The starting design is a 115-residue nanobody aimed at a polysaccharide biosynthesis domain-containing protein from a flatworm (Platyhelminthes).

Target sequence: MPPELELCWATKAYQHAEIHFNLLCALPDTRLLKLTSLDDVIYQRFEEIFNGMELKSMDELQLKSESSKATWRDFCNEFKEKVDDFNFATLLRLDASKGYDATNTCIVPRIQFLTIEIARNRRGLNDTRTLQKYNKKIS

Starting nanobody: QVQLQESGGGLVQAGGSLRLSCAVSGITFSEAQMYWYRQAPGKQRELVAIIYSDGTTYYADSAKGRFTISRDNTKNTVYLQMDNLKPEDTAVYYCNALKDLYQYWGQGTQVTVSS

The two are predicted to dock like this:
Amino acid sequence: MPPELELCWATKAYQHAEIHFNLLCALPDTRLLKLTSLDDVIYQRFEEIFNGMELKSMDELQLKSESSKATWRDFCNEFKEKVDDFNFATLLRLDASKGYDATNTCIVPRIQFLTIEIARNRRGLNDTRTLQKYNKKIS
Amino acid sequence: QVQLQESGGGLVQAGGSLRLSCAVSGITFSEAQMYWYRQAPGKQRELVAIIYSDGTTYYADSAKGRFTISRDNTKNTVYLQMDNLKPEDTAVYYCNALKDLYQYWGQGTQVTVSS
Repeated sequence: MPPELELCWATKAYQHAEIHFNLLCALPDTRLLKLTSLDDVIYQRFEEIFNGMELKSMDELQLKSESSKATWRDFCNEFKEKVDDFNFATLLRLDASKGYDATNTCIVPRIQFLTIEIARNRRGLNDTRTLQKYNKKIS
Repeated sequence: QVQLQESGGGLVQAGGSLRLSCAVSGITFSEAQMYWYRQAPGKQRELVAIIYSDGTTYYADSAKGRFTISRDNTKNTVYLQMDNLKPEDTAVYYCNALKDLYQYWGQGTQVTVSS
């Protein structure tokens, strides 16, 4: 990929992450956040397929394992024609109590990002006060 | 280019009513989630109400029973009907649109409720 396109892509990914994090900090309760029109369907399918998956503090090596990638590929394909940009490269926080710093991010398909963050919101793992404190600490 | 323009603010006596409007252009409005926030002097901005793309709603405790959020997708406009206004409702009210995790803000409209 040409360096100019790679830089443009990275800039857009960081802008997306900044908007997402600022939104998590701005709402009184992140359970109020809907990420797609299909959040309910996405969450239901996630619970059916990823029973017992740890979401609060995720291991990047586990996420990128061959078995995990195979399961996520099948899951993502269910939403191929239903979610815009479903496979678009997206930054994901590994630890839900932290922000998008370099040691706490990895790149995943958009639908994987959406699924994990919907589940984090619904399970109360994106705690607004914790994230607001993190934001003040690094600013 | 996305634009949000609030209108309908003003001075009203306690117990009165106001209807705020927010006209939206530059995005597919029917897919956007619309929020009203307010910010009183010296206080943090707070959520007042949400209307989702499917028409379902949420109200903060301070707004329940007195405020009604609605949307008209043919006019690309979200509304906030505010009834039984109290002096503590005095604030700048901001319209906000969320689409594909992008936020767009209006410049705000002042609501002042006199006792």

Residues are numbered sequentially along each chain, not by an antibody scheme. The binder's Q33 (CDR1) and Y52 (CDR2) lie against target K34 and hydrogen-bond to the backbone of target K34 and L32, respectively, while Y58 (CDR2) rests on target L32. In CDR3, L98 and Q103 meet target L23, and L101 sits among target H16, H20, L35 and F113.

All structures here, and all judgments of whether binding rises or falls, are computed rather than measured.

## Positions 56, 98 and 101

Do T56G, L98G and L101N make a better binder? No, a far worse one by prediction, with no reliable pose. T56 only grazes target K34, but L98 covers target L23 and L101 fills a largely hydrophobic site. Losing the leucines probably hurts, though the substitutions can't be separated.

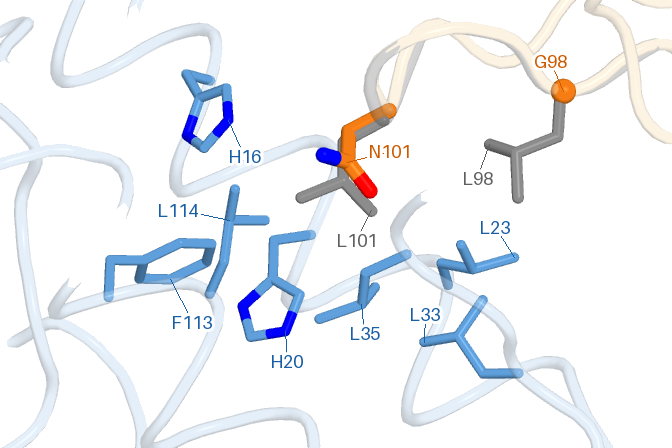
L101N and L98G laid onto the earlier pose near target H16, H20, L23 and F113, with old side chains gray, new ones orange and target residues blue. Each close-up shows one of several predicted models, with close polar atoms joined by dashes; the text goes by what most predictions agree on, which may be fewer bonds.

## Positions 33, 52 and 56

What's the verdict on Q33N, Y52F and T56S? Strongly detrimental, the prediction says, and the binder can't be placed with confidence. All three side chains shrink beside target K34. Asparagine shortens the reach of Q33 and phenylalanine lacks the hydroxyl of Y52, which may disturb their hydrogen bonds to the target backbone.

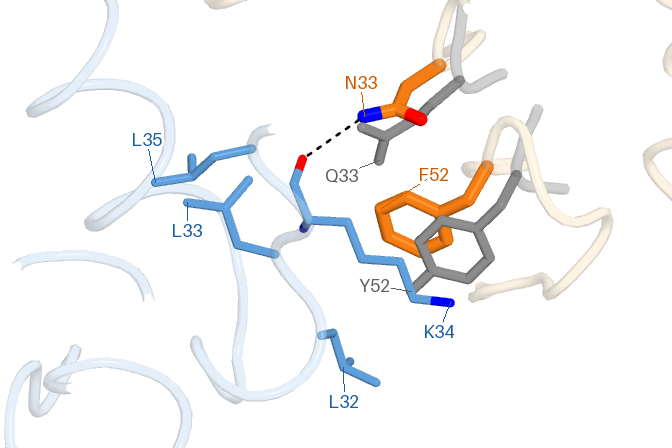
Y52F and Q33N beside target L32, L33, K34 and L35.

## Arginine at 58

Does Y58R gain or lose affinity against the best design so far? It is predicted to lose a great deal, and no dependable pose emerges. The tyrosine rests on target L32, and a charged arginine is probably a poor partner for that greasy surface.

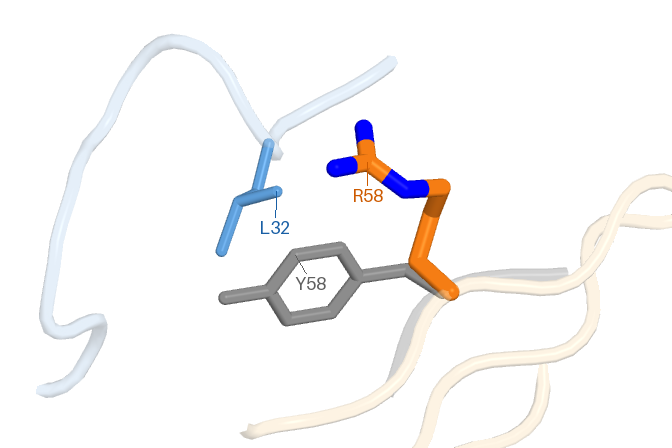
Y58R laid onto the earlier pose beside target L32.

## Glutamate at 52

What happens to binding with Y52E? It gets much weaker in the model, and the pose is uncertain. An acid near target K34 sounds attractive, but Y52 lies along that lysine and hydrogen-bonds to the backbone of target L32. A negative charge may be unwelcome so close to backbone carbonyls.

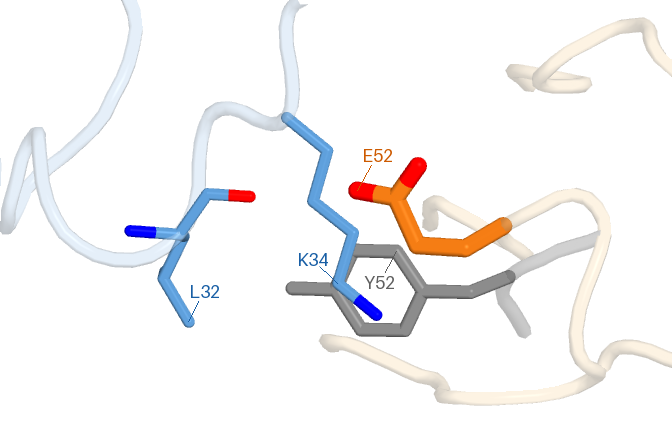
Y52E next to target L32 and K34.

## Positions 58, 100 and 103

True or false: with Y58L, D100A and Q103R, the binder holds on less well? True, far less well by prediction, with no trustworthy pose. Y58 loses its ring over target L32, D100 its acid near target H16, and Q103 becomes a charged residue beside target L23. Any of these could be responsible.

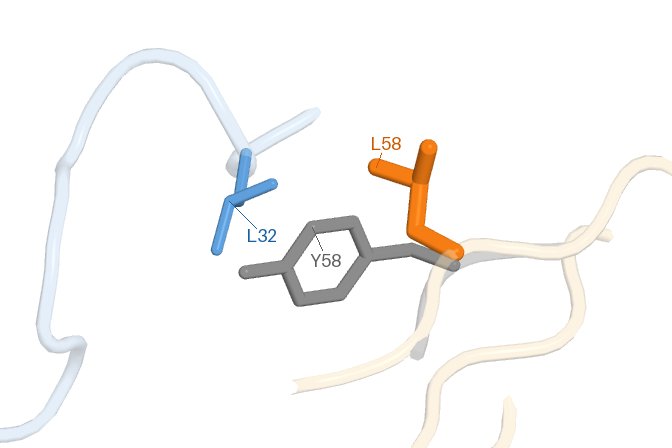
Y58L laid onto the earlier pose next to target L32.

## Aspartate at 53

What does S53D do to binding? It enhances predicted binding. The serine in CDR2 has no steady target contact, whereas aspartate forms a salt bridge with target K34, the likely source of the gain. This variant becomes the best design so far.

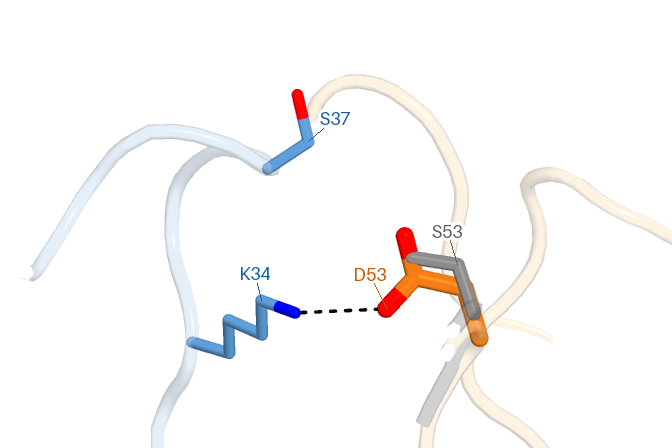
S53D with target K34 and S37.

## Positions 31, 52 and 56

Do E31D, Y52N and T56N make a better binder? Yes, according to the prediction, and all three are carried forward. D31 reaches target S37, N52 stays against target K34 without the old backbone hydrogen bond, and N56 has no steady contact.

Elsewhere, binder K99 gains a salt bridge with target D84, D100 pairs backbones with target L35, and Y58 takes over target P28 from L47. Binder L101 leaves target L35, and Y102 leaves target I19. The gain may come from this resettling, but no single substitution can claim it.

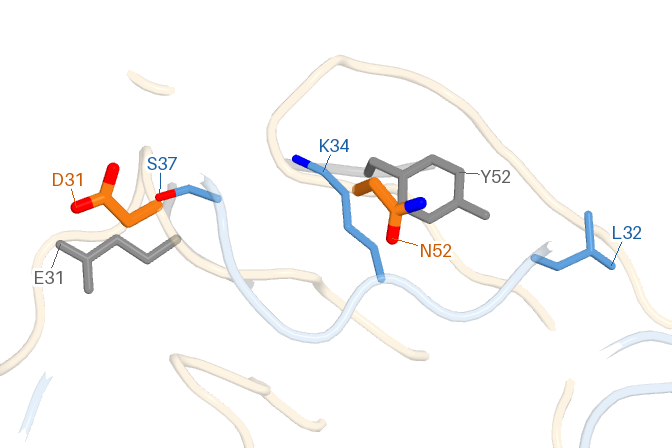
Y52N and E31D near target L32, K34 and S37.

## Leucine at 32

And the verdict on A32L? Highly detrimental in the model. Neither side chain at this CDR1 position steadily touches the target, so the effect is probably indirect, with extra bulk shifting the loop. Despite new contacts from Q33 and L101, the binder's D31 and D53 leave target S37, and K99 loses its salt bridge with target D84.

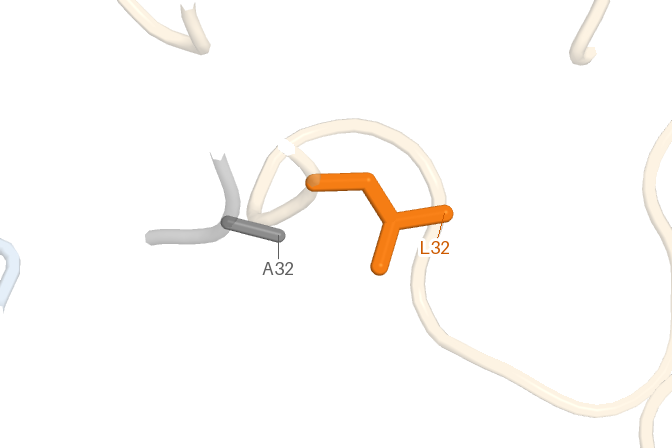
A32L, with no target residue close enough to be drawn.

## Positions 35, 50 and 100

Is affinity gained or lost with Y35S, I50A and D100T? Predicted affinity drops steeply, and no convincing pose is found. Binder Y35 covers target L23, I50 brushes target L27, and D100 hydrogen-bonds with target L35, D84 and R110. The variant strips away hydrophobic surface and alters a well-connected residue, and either could matter.

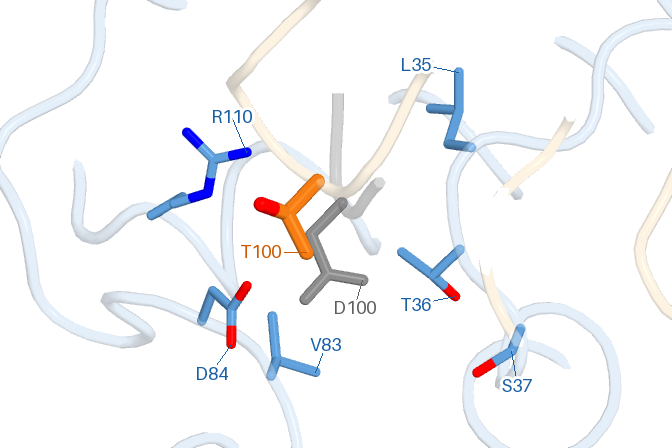
D100T laid onto the earlier pose among target L35, V83, D84 and R110.

## Leucine at 33

What happens if we go with Q33L? Modelled binding gets much weaker. Leucine keeps the contact with target K34 and adds target L35, while I50 settles on target L27. But D100 loses its backbone pairing with target L35, and L101 leaves target H20. The branched, nonpolar side chain seems to displace CDR3.

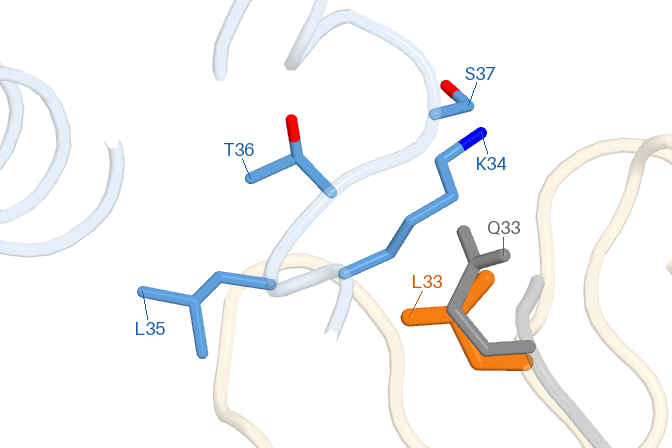
Q33L beside target K34, L35, T36 and S37.

## Positions 31, 34 and 58

True or false: D31E, M34L and Y58M weaken binding? False, it is predicted to improve, and this is now the best design so far. The restored E31 still touches target S37, and binder L34 has no steady contact. M58 gives up target P28 but keeps target L27 and L32, and I50 now presses against L27 too. Flexible methionine may suit this hydrophobic patch, though its contribution isn't isolated.

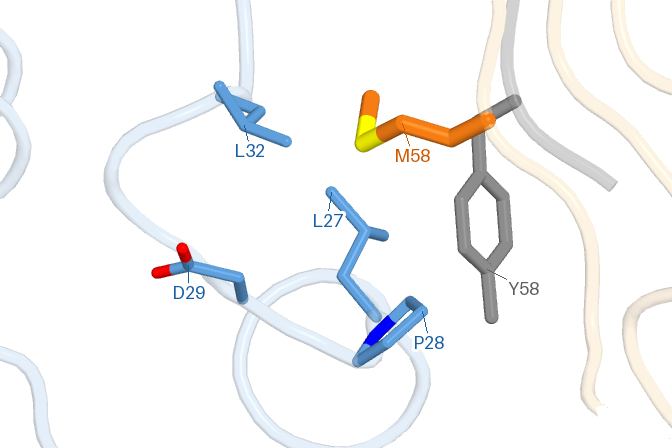
Y58M among target L27, P28, D29 and L32.

## Tyrosine at 101

How does L101Y affect binding? It impairs computed binding severely. Leucine nestles among target H20, F113 and L114, while tyrosine keeps L114 but otherwise meets target H16 and R110. Both D100 and residue 101 lose their backbone hydrogen bonds with target L35, and Q33 and L98 lose contacts too. The ring is probably too big for the site.

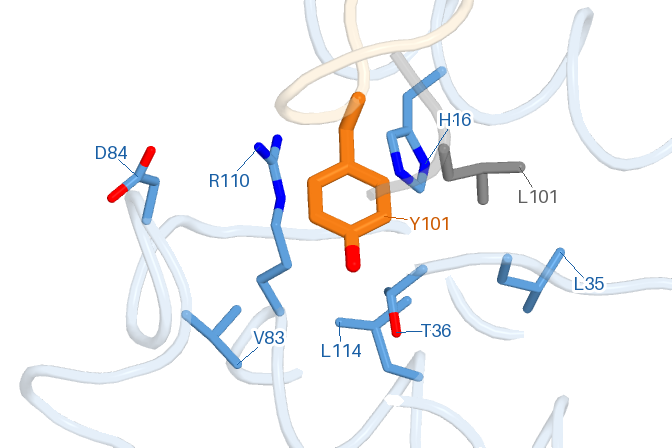
L101Y near target H16, L35, R110 and L114.

## Positions 33, 52 and 53

Do Q33N, N52D and D53E improve the binder? No, it is predicted to be far worse, with no credible pose. All three original residues contact target K34, D53 through a salt bridge. Each substitution looks conservative, but together they change both reach and charge around one lysine.

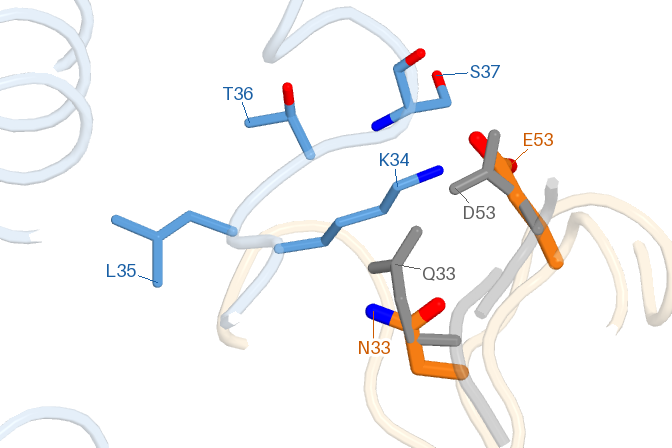
D53E and Q33N near target K34, L35, T36 and S37.

## Asparagine at 35

Where does the verdict fall on Y35N? It is very detrimental by prediction, leaving the pose unresolved. The binder's tyrosine lies against target L23, and a small polar amide probably can't replace that broad hydrophobic contact.

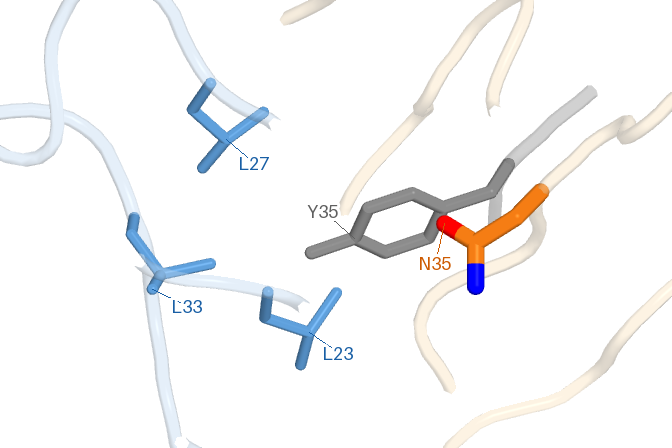
Y35N facing target L23, L27 and L33.

## Positions 31, 35 and 53

Do E31Y, Y35Q and D53N raise or lower affinity? They lower predicted affinity sharply. Y31 still meets target S37, but Q35 only skims target L23 and N53 only skims target K34. Binder D54 takes over the salt bridge, while D100 loses hydrogen bonds to target D84 and R110. Several anchors loosen at once, so blame is hard to assign.

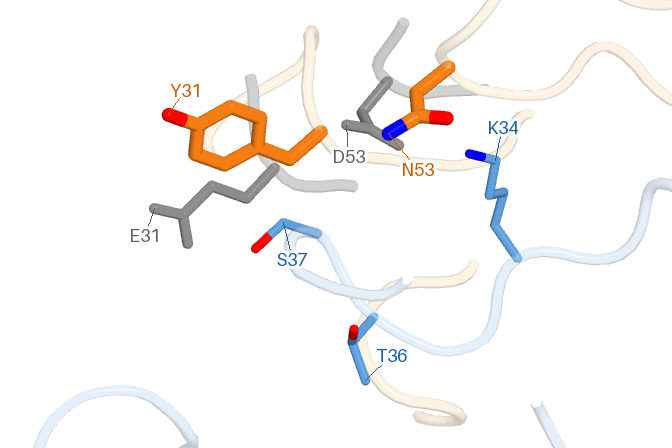
D53N and E31Y near target K34, T36 and S37.

## Glutamate at 53

What happens with D53E alone? Binding is expected to get much weaker. The charge is the same, yet glutamate loses the salt bridge and only brushes target K34, T36 and S37. Binder D54 pairs with the lysine instead, but N52 loses its contact with it, D100 its hydrogen bond to target D84, and L101 its hold on target L114. One extra methylene appears to spoil the geometry.

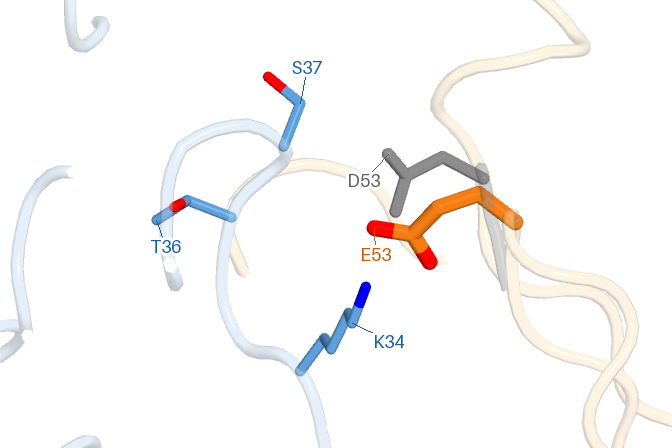
D53E beside target K34, T36 and S37.

## Positions 52, 53 and 103

True or false: N52Q, D53N and Q103Y bind less well than the best design so far? True, predicted binding is worse. Q52 adds hydrogen bonds to the backbone of target L32 and K34, and Y103 touches target H16 as well as I19. However, N53 offers target K34 only a hydrogen bond, and K99 loses its salt bridge with target D84. The new contacts may not repay the lost charge pairs.

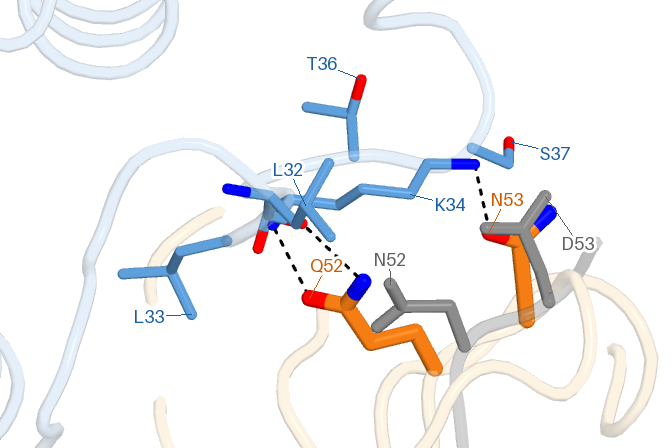
N52Q and D53N along target L32, L33, K34 and S37.

## Positions 31, 53 and 100

What do E31S, D53Y and D100S do to binding? They badly impair it in the prediction, and no firm pose results. The variant removes acids from beside target S37, from the salt bridge with target K34, and from the CDR3 contact with target D84 and R110. The lost salt bridge is a plausible cause, though not the only one.

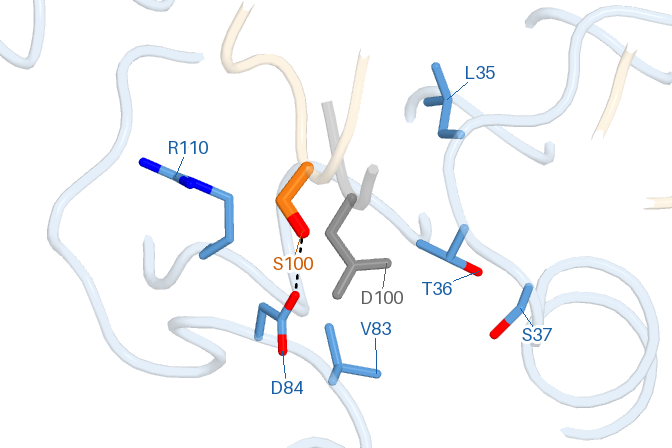
D100S among target L35, T36, D84 and R110.

## What this target wants

The best design overall carries M34L, Y52N, S53D, T56N and Y58M. It is predicted to bind far better than the start, with a confidently modelled interface.

Final sequence: QVQLQESGGGLVQAGGSLRLSCAVSGITFSEAQLYWYRQAPGKQRELVAIINDDGNTMYADSAKGRFTISRDNTKNTVYLQMDNLKPEDTAVYYCNALKDLYQYWGQGTQVTVSS

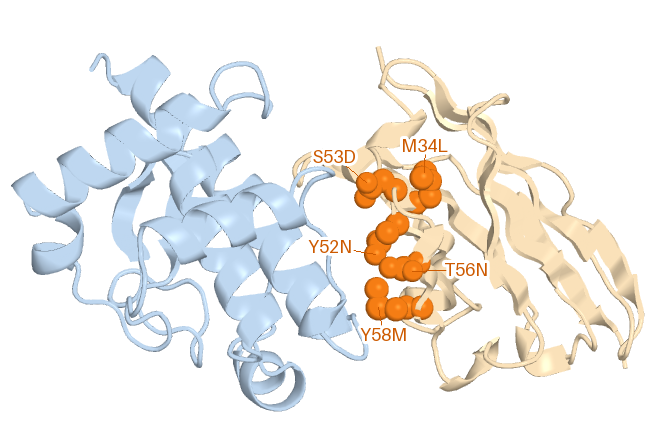
The final complex, with the target pale blue, the binder pale orange and side chains that differ from the start as orange spheres.

Around target K34, the predictions favor aspartate at binder position 53, flanked by neutral, polar Q33 and N52. Over target L23, L27 and L32, they favor hydrophobic cover from the binder's Y35, L98, I50 and M58. In CDR3, they favor a leucine at 101 to fit among target H20, F113 and L114, with D100 and L101 pairing backbones with target L35. Binder K99 and Y102 add polar links to target D84 and D85.

The predictions argue against a longer acid at 53, an acid at 52, arginine at 58, a small polar residue at 35, leucine at 33 and extra bulk at 32 or 101. A new contact seems to be worth little here if it costs a salt bridge or pulls CDR3 off the target's backbone.